# Substitutions in a minibinder against a clostridial Clan AA aspartic protease

The target is a Clan AA aspartic protease from Clostridia: MHSYEYPYIDLSISVGKYKENVHAYIDTGFEGYIVLPENYVEKIGSPAFISNWEVADGALVAAAEYIGTIVIPDIGFTLMARITCLGNEILIGRAVIDHLRLIFDRGRQVIIYND

The starting binder has this sequence: GKTYDVSIIIKYDEWEEDGNTIYELLVFLKIIESGPEDEYEYYHIVRLTIKEHNGEKEYIIQIALIVFKHPR

Structure prediction before any mutation:
Amino acid sequence: MHSYEYPYIDLSISVGKYKENVHAYIDTGFEGYIVLPENYVEKIGSPAFISNWEVADGALVAAAEYIGTIVIPDIGFTLMARITCLGNEILIGRAVIDHLRLIFDRGRQVIIYND
Amino acid sequence: GKTYDVSIIIKYDEWEEDGNTIYELLVFLKIIESGPEDEYEYYHIVRLTIKEHNGEKEYIIQIALIVFKHPR
């Protein structure tokens, strides 16, 4: 599987009836699963719980949390995941990508294996 | 010493999808273990799904453990 934009990955998320394909930035410095922009709360609905995240200046920011599923169909990958709505970016972290073998190919593409 | 904060979270939903009626029960036990040096979050998750089409039912059970560590 290859990404069209470096270093992004296309994947699907689901939380109950809510399903969406997203274009996520691969963030090896993020230990979690996936972060969606805060406005996704309006699309997904009531969160399973609220958590506090420490941001760069040491402040705590409350974020809606969901238990859902990440799917990458092209490589047969499925994972139950904690989904966090915070900020304004779509990020995928090490809790997901550490299950995969990735090649960051000279700034041109990311090649993704589920083996 | 360590302290523990334990909660159970139950979410139920049902909807129609591609001619199926979907019944989903999500149950998880959230445990926050707070120590003097670090904090761990454990999520023991069970998701039960029934897909029903024309009176026929498929039962799907998914189990997961999610762990986060928060150093000081």
């Amino acid at each position: 599987m290859h990404s069209y934009e470096y270093p992004y990955i296309d994947l699907s998320i689901s939380v109950g009836k809510y399903k969406e394909n997203v274009h996520a930035y691969i963030d090896t410095g993020f230990e979690g699963y996936i972060v969606l922009p805060e406005n996704y709360v309006e699309k997904i609905g009531s969160p399973a719980f609220i958590s506090n995240w420490e941001v760069a200046d040491g402040a705590l920011v409350a974020a809606a949390e969901y238990i859902g599923t990440i799917v990458i169909p092209d490589i047969g990958f499925t994972l139950m995941a904690r989904i966090t709505c915070l900020g304004n970016e779509i990020l995928i972290g090490r809790a997901v990508i550490d299950h995969l073998r990735l090649i960051f190919d000279r700034g041109r593409q990311v090649i993704i294996y589920n083996d | 010493g360590k302290t523990y904060d334990v909660s159970i979270i139950i979410k139920y939903d049902e909807w129609e999808e591609d001619g199926n009626t979907i019944y989903e029960l999500l149950v998880f036990l959230k445990i926050i273990e707070s120590g003097p040096e670090d904090e761990y979050e454990y999520y023991h998750i069970v998701r039960l799904t029934i897909k029903e089409h024309n009176g026929e039912k498929e039962y799907i059970i998914q189990i997961a453990l999610i762990v986060f560590k928060h150093p000081r």

All structures and binding outcomes here are computed predictions, and none comes from an experiment.

1. Can we order A64I without worrying about losing binding? No, predicted binding drops sharply. A64, on the binder's fourth strand, rests against the target's M80. The mutant cannot be placed on the target with confidence, so we can only infer that a branched isoleucine needs more room than this spot offers.

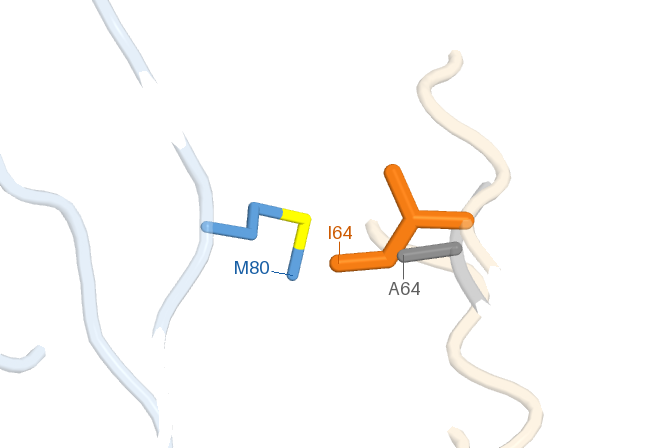
A64I beside target M80, with the old side chain in gray, the new one in orange and the target in blue. In every panel, a dashed line is a polar contact in that particular model; only those that persist from model to model count as bonds in the text.

2. Does F68Y leave binding intact? Yes, predicted binding is essentially untouched. On the fourth strand, F68 lies against the target's G32, Y33 and R82. Tyrosine keeps G32 but trades the others for target W53, while binder I9 leaves target F49. The changes may roughly cancel, and we keep the starting design.

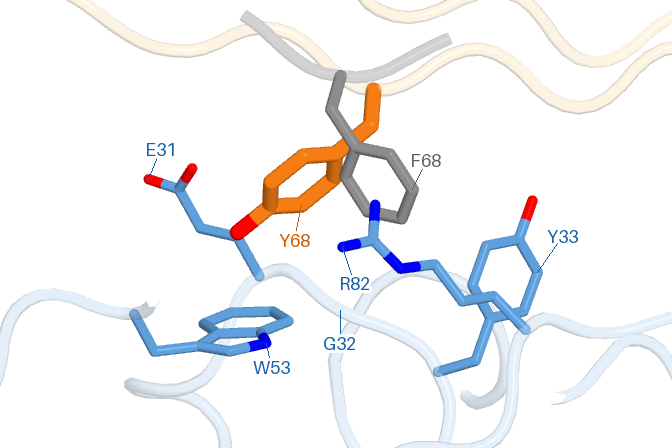
F68Y among target E31, G32, Y33, W53 and R82.

3. Would F28Y compromise the binder's hold on the target? Yes, the modelled hold weakens. F28 reaches from the second strand to a nonpolar patch formed by the target's A48, F49 and I67. No reliable pose emerges for the mutant, but the added hydroxyl may be hard to accommodate among these neighbors.

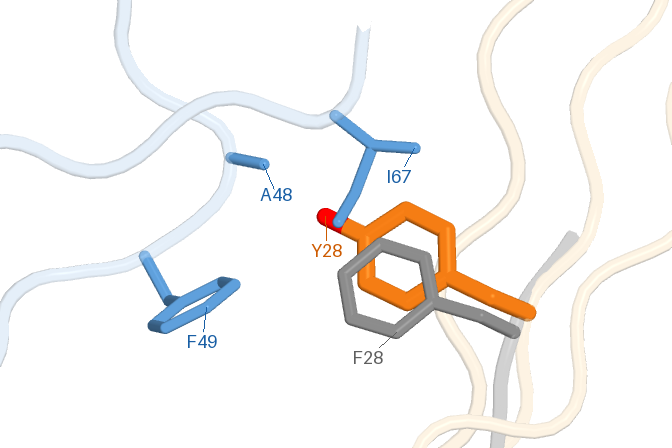
F28Y with target A48, F49 and I67.

4. Does the W15N/E17Y mutant gain or lose affinity? It is predicted to lose a great deal. On the first strand, W15 covers the target's G16 and K17, and E17 forms a salt bridge with target K19. The mutant's placement is uncertain. It gives up both a broad ring and a negative charge, and we cannot separate their costs.

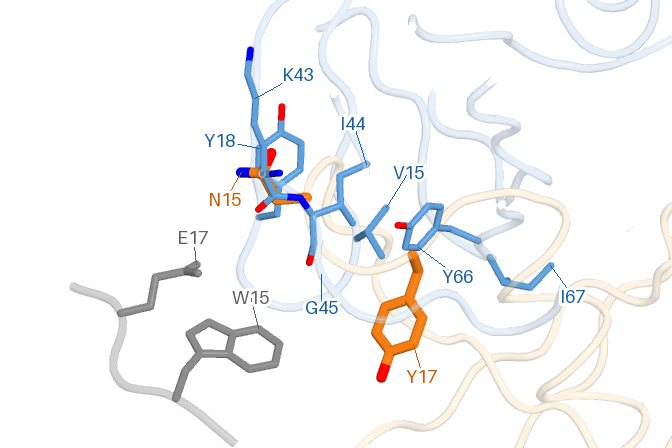
W15N/E17Y laid onto the earlier pose, with target residues including V15, Y18, Y66 and I67.

5. How does E41G/I66Q alter the interaction? The computed interaction is greatly diminished, leaving no dependable pose. E41, on the third strand, pairs with the target's R82, while I66, on the fourth, touches target Y33 and A81. Glycine removes the charge and may loosen the strand, and glutamine puts a polar amide into a nonpolar contact. Either could be responsible.

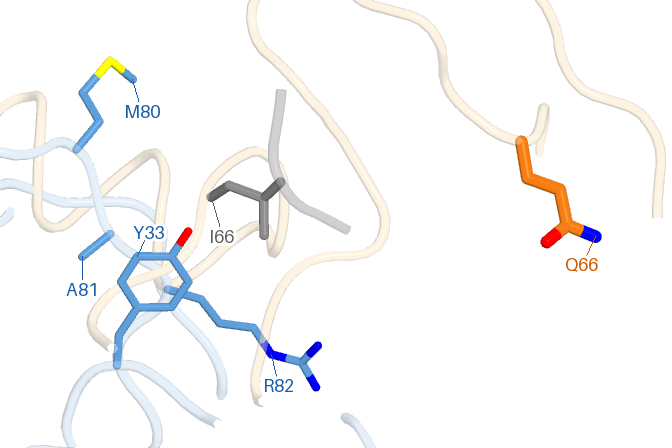
I66Q laid onto the earlier pose, near target Y33, M80, A81 and R82.

6. What would you expect from F28Y/I45V? Expect roughly unchanged binding. Y28 retains only target I67, and V45, on the third strand, meets target I67 and M80 as isoleucine does. Binder Y43 and I66 gain packing in that area, while I9 leaves target F49, and K11 and R47 lose their hydrogen bonds to the target. Since F28Y alone does worse, the smaller valine appears to compensate, perhaps by making room. Neither substitution is carried forward.

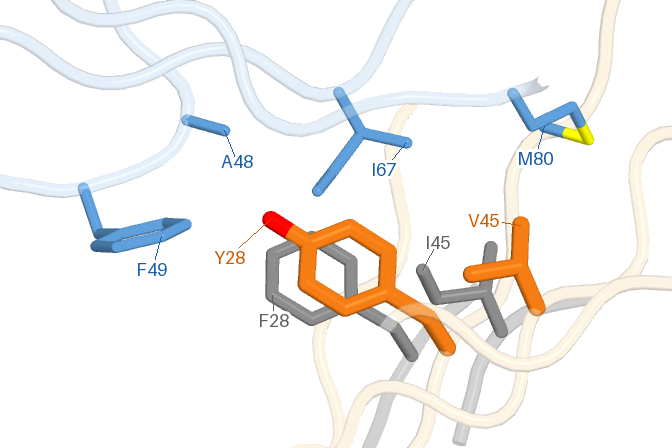
F28Y/I45V with target A48, F49, I67 and M80.

7. Can we make K30G/I45V without sacrificing binding? No, binding is expected to fall steeply, and the model settles on no clear complex. Glycine removes the second-strand lysine that leans on the target's F49, and valine shortens the side chain facing target I67 and M80. Glycine is a plausible culprit because it suits strands poorly, but neither substitution is tested alone.

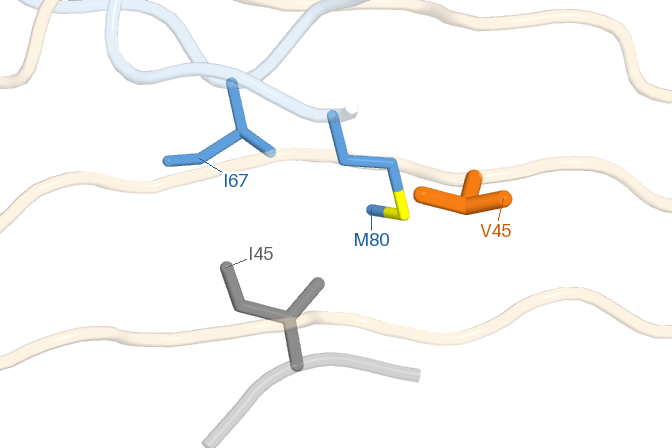
I45V laid onto the earlier pose, beside target I67 and M80.

8. Does W15Y preserve binding? No, it severely impairs predicted binding. The target's G16 has no side chain, so a broad tryptophan ring can lie close to the loop at G16 and K17. Tyrosine probably covers that surface less well, although we have no trustworthy pose to confirm this.

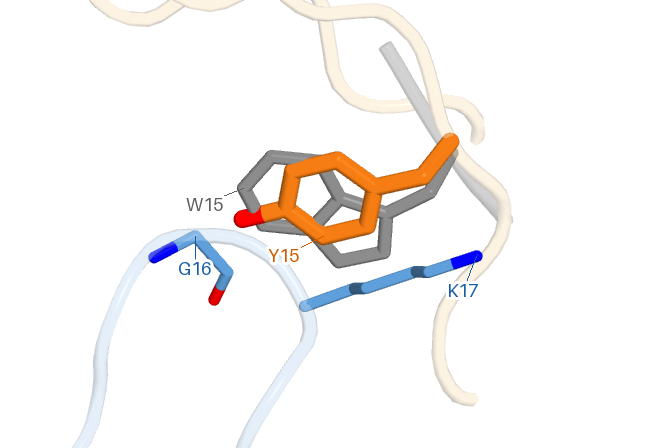
W15Y next to target G16 and K17.

9. Would L26Y/I66Y loosen the binder's hold? Yes, the predicted hold is weaker. L26, on the second strand, contacts the target's I67, and I66 sits against target Y33 and A81. Bulky rings with polar tips may fit poorly in place of these aliphatic side chains, but the mutant's geometry is unresolved and neither substitution can be singled out.

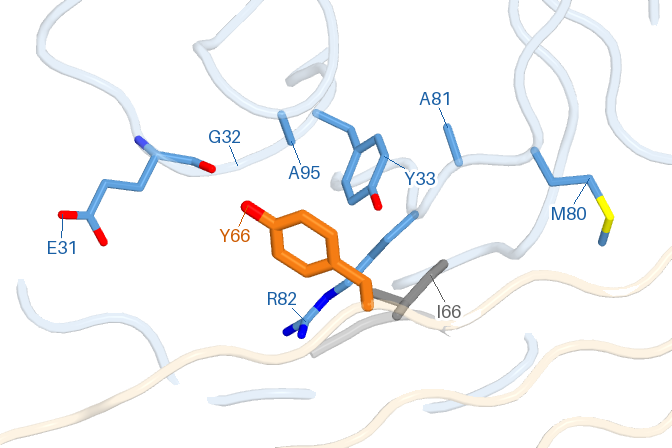
I66Y laid onto the earlier pose, with target residues including Y33, M80, A81 and R82.

10. Does the R47M mutant gain or lose affinity? Neither, as computed affinity stays about the same. From the third strand, R47 hydrogen-bonds to the target's T69 and lies along target M80. Methionine keeps only the packing, and binder I9 loses touch with target F49. The hydrogen bond thus seems dispensable, though the starting design remains the best design so far.

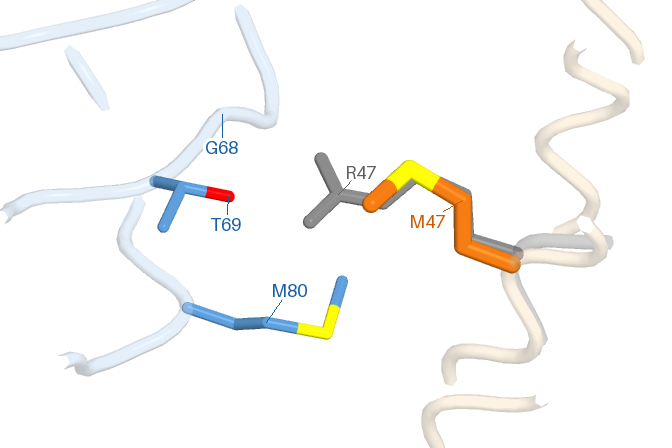
R47M with target G68, T69 and M80.

11. How does D13E change the interaction? The predicted interaction is greatly enhanced. D13, on the first strand, has no lasting contact with the target. Glutamate rests against the target's K17 and hydrogen-bonds to its backbone, while binder I9 shifts from target F49 to A48. The charge is the same, so the extra methylene probably supplies the necessary reach. This mutant becomes the best design so far.

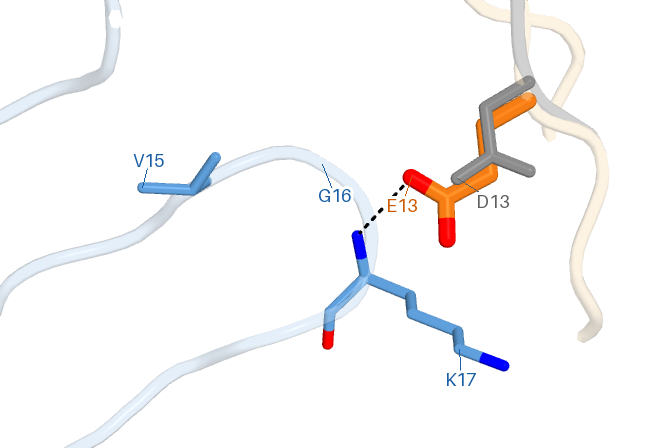
D13E alongside target V15, G16 and K17.

12. What would you expect if we added E17D to that design? Expect weaker binding. Aspartate still forms the salt bridge with the target's K19, so the contacts alone do not explain the decline. The shorter side chain may make the same pairing with poorer geometry. We keep E17.

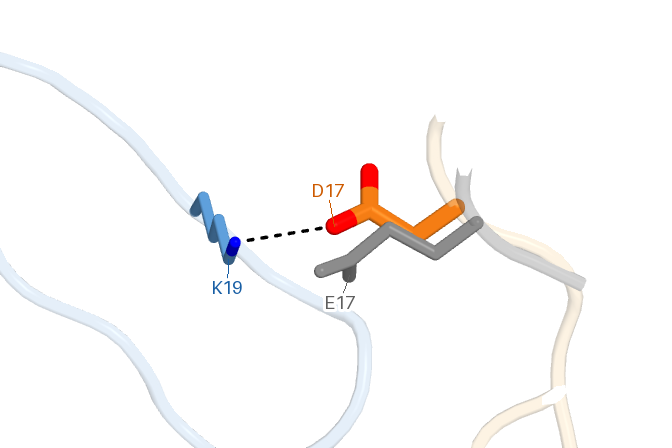
E17D with target K19.

13. Can we order F28I/I66M without fear of losing binding? Yes, binding is predicted to improve. I28 keeps the target's I67 but gives up A48 and F49, while M66 adds target M80 to Y33 and A81. Binder I9 regains target F49 as K30 leaves it, A64 parts from target M80, and E13 loses its hydrogen bond. Flexible methionine may follow this surface better, but the credit belongs to the pair, and both enter the best design so far.

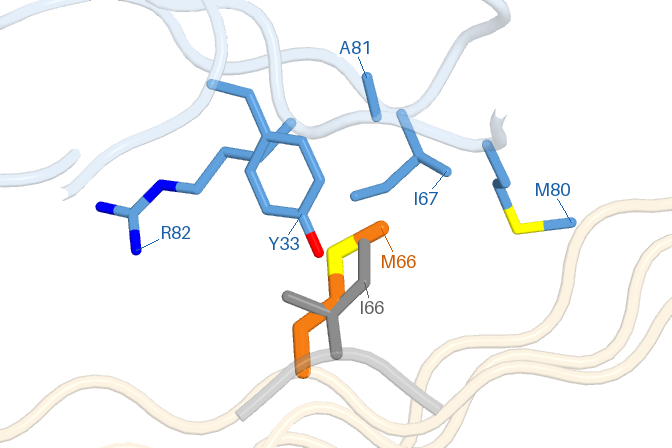
I66M among target Y33, I67, M80, A81 and R82.

14. Does Y43L leave binding intact? Yes, and the prediction improves. At this third-strand position, tyrosine and leucine both touch the target's F49 and R82. With leucine, binder K30 returns to target F49, and R47 gains a hydrogen bond to the backbone of target G68. The smaller side chain may let the sheet settle more snugly. We carry L43 forward.

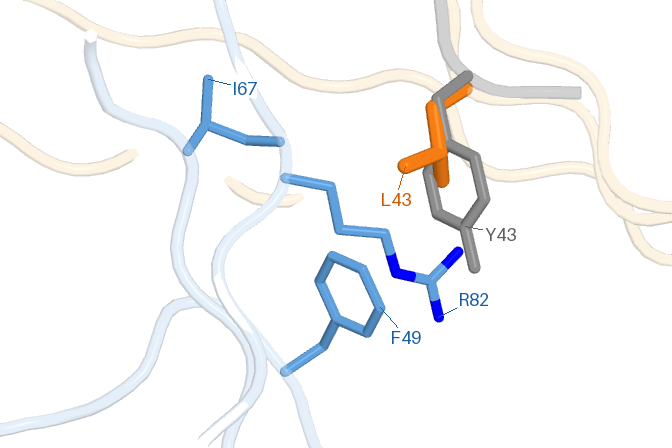
Y43L with target F49, I67 and R82.

15. Would E17I/E41K compromise the hold on the target? Yes, the modelled hold is badly compromised, with no convincing bound arrangement. The binder's E17 and E41 pair with the target's K19 and R82, respectively. Isoleucine cannot form a salt bridge, and lysine would bring a positive charge toward arginine. Lost attraction and added repulsion may both contribute.

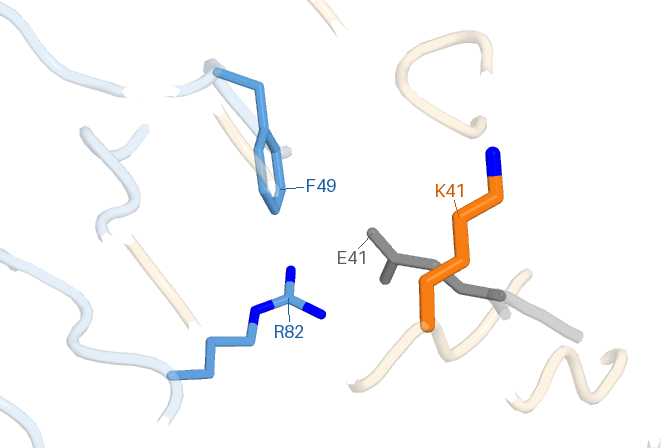
E41K laid onto the earlier pose, near target F49 and R82.

16. Does the M66R mutant gain or lose affinity? It loses heavily in predicted affinity. Arginine still touches the target's Y33 but lets go of M80 and A81, and a new contact between binder I28 and target F49 does not make up the difference. A charged group probably suits this nonpolar surface poorly, especially with target R82 nearby.

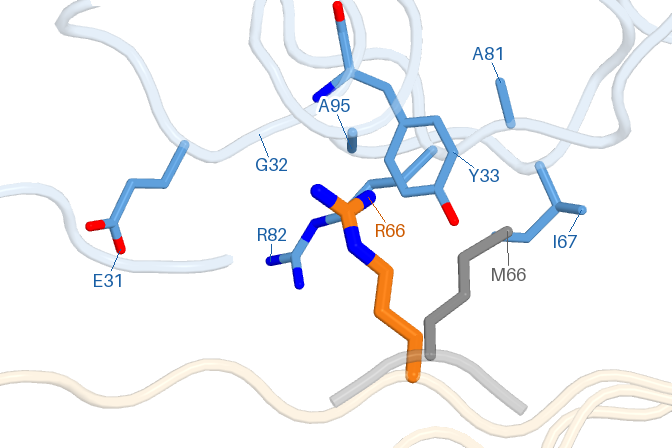
M66R with target residues including Y33, I67, A81 and R82.

17. How does E13Q/E17W affect the interaction? The computed interaction is much diminished, and the binder's position becomes uncertain. In the best design so far, E13 lies against the target's K17 and binder E17 pairs with target K19. Removing both negative charges beside these lysines is a likely cause, though tryptophan's bulk could also matter.

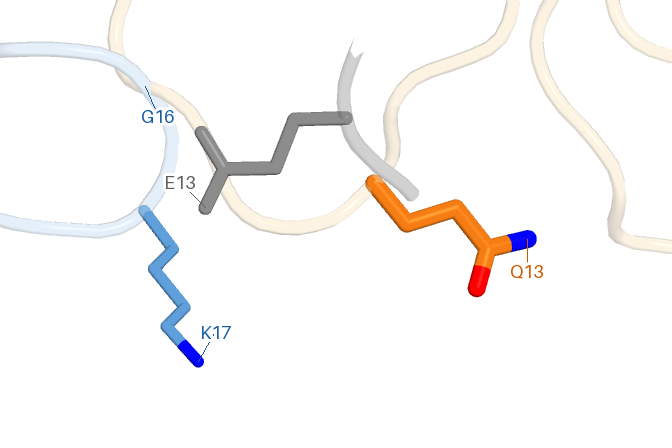
E13Q laid onto the earlier pose, beside target G16 and K17.

The best design overall carries D13E/F28I/Y43L/I66M and is predicted to bind far better than the start: GKTYDVSIIIKYEEWEEDGNTIYELLVILKIIESGPEDEYEYLHIVRLTIKEHNGEKEYIIQIALMVFKHPR

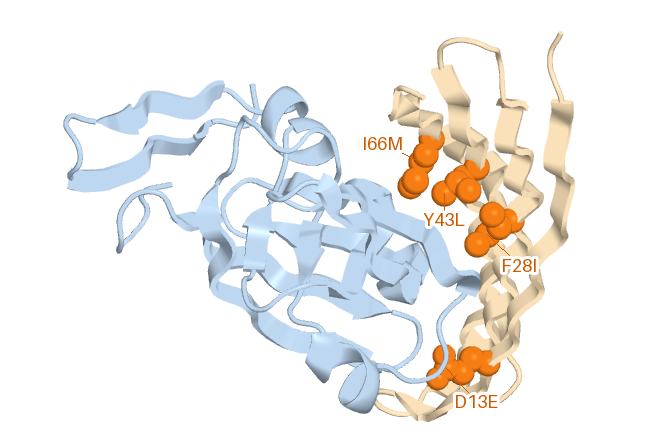
The final complex, with the target in pale blue, the binder in pale orange and the side chains that differ from the start as orange spheres.

So what does this target want from a binder? The predictions favor nonpolar packing supported by well-placed acids. On the binder's first strand, they favor tryptophan at 15 over the target's G16 and K17, and glutamate over the shorter aspartate at 13 and 17, facing target K17 and K19. Binder E41 supplies a further salt bridge to target R82, although its contribution is never isolated.

Across the target's F49, I67, M80 and Y33, the favored design presents aliphatic or flexible hydrophobic side chains: L26, I28, L43, I45 and M66, with I28 and M66 supported only as a pair. Binder positions 47 and 68 appear more forgiving, accepting methionine and tyrosine, respectively.

The predictions argue against isoleucine's bulk at binder position 64, arginine at 66, a smaller ring at 15, and tyrosine at 28 on its own. They also disfavor combinations that put glycine into the contacting strands or remove the acids facing the target's positive charges.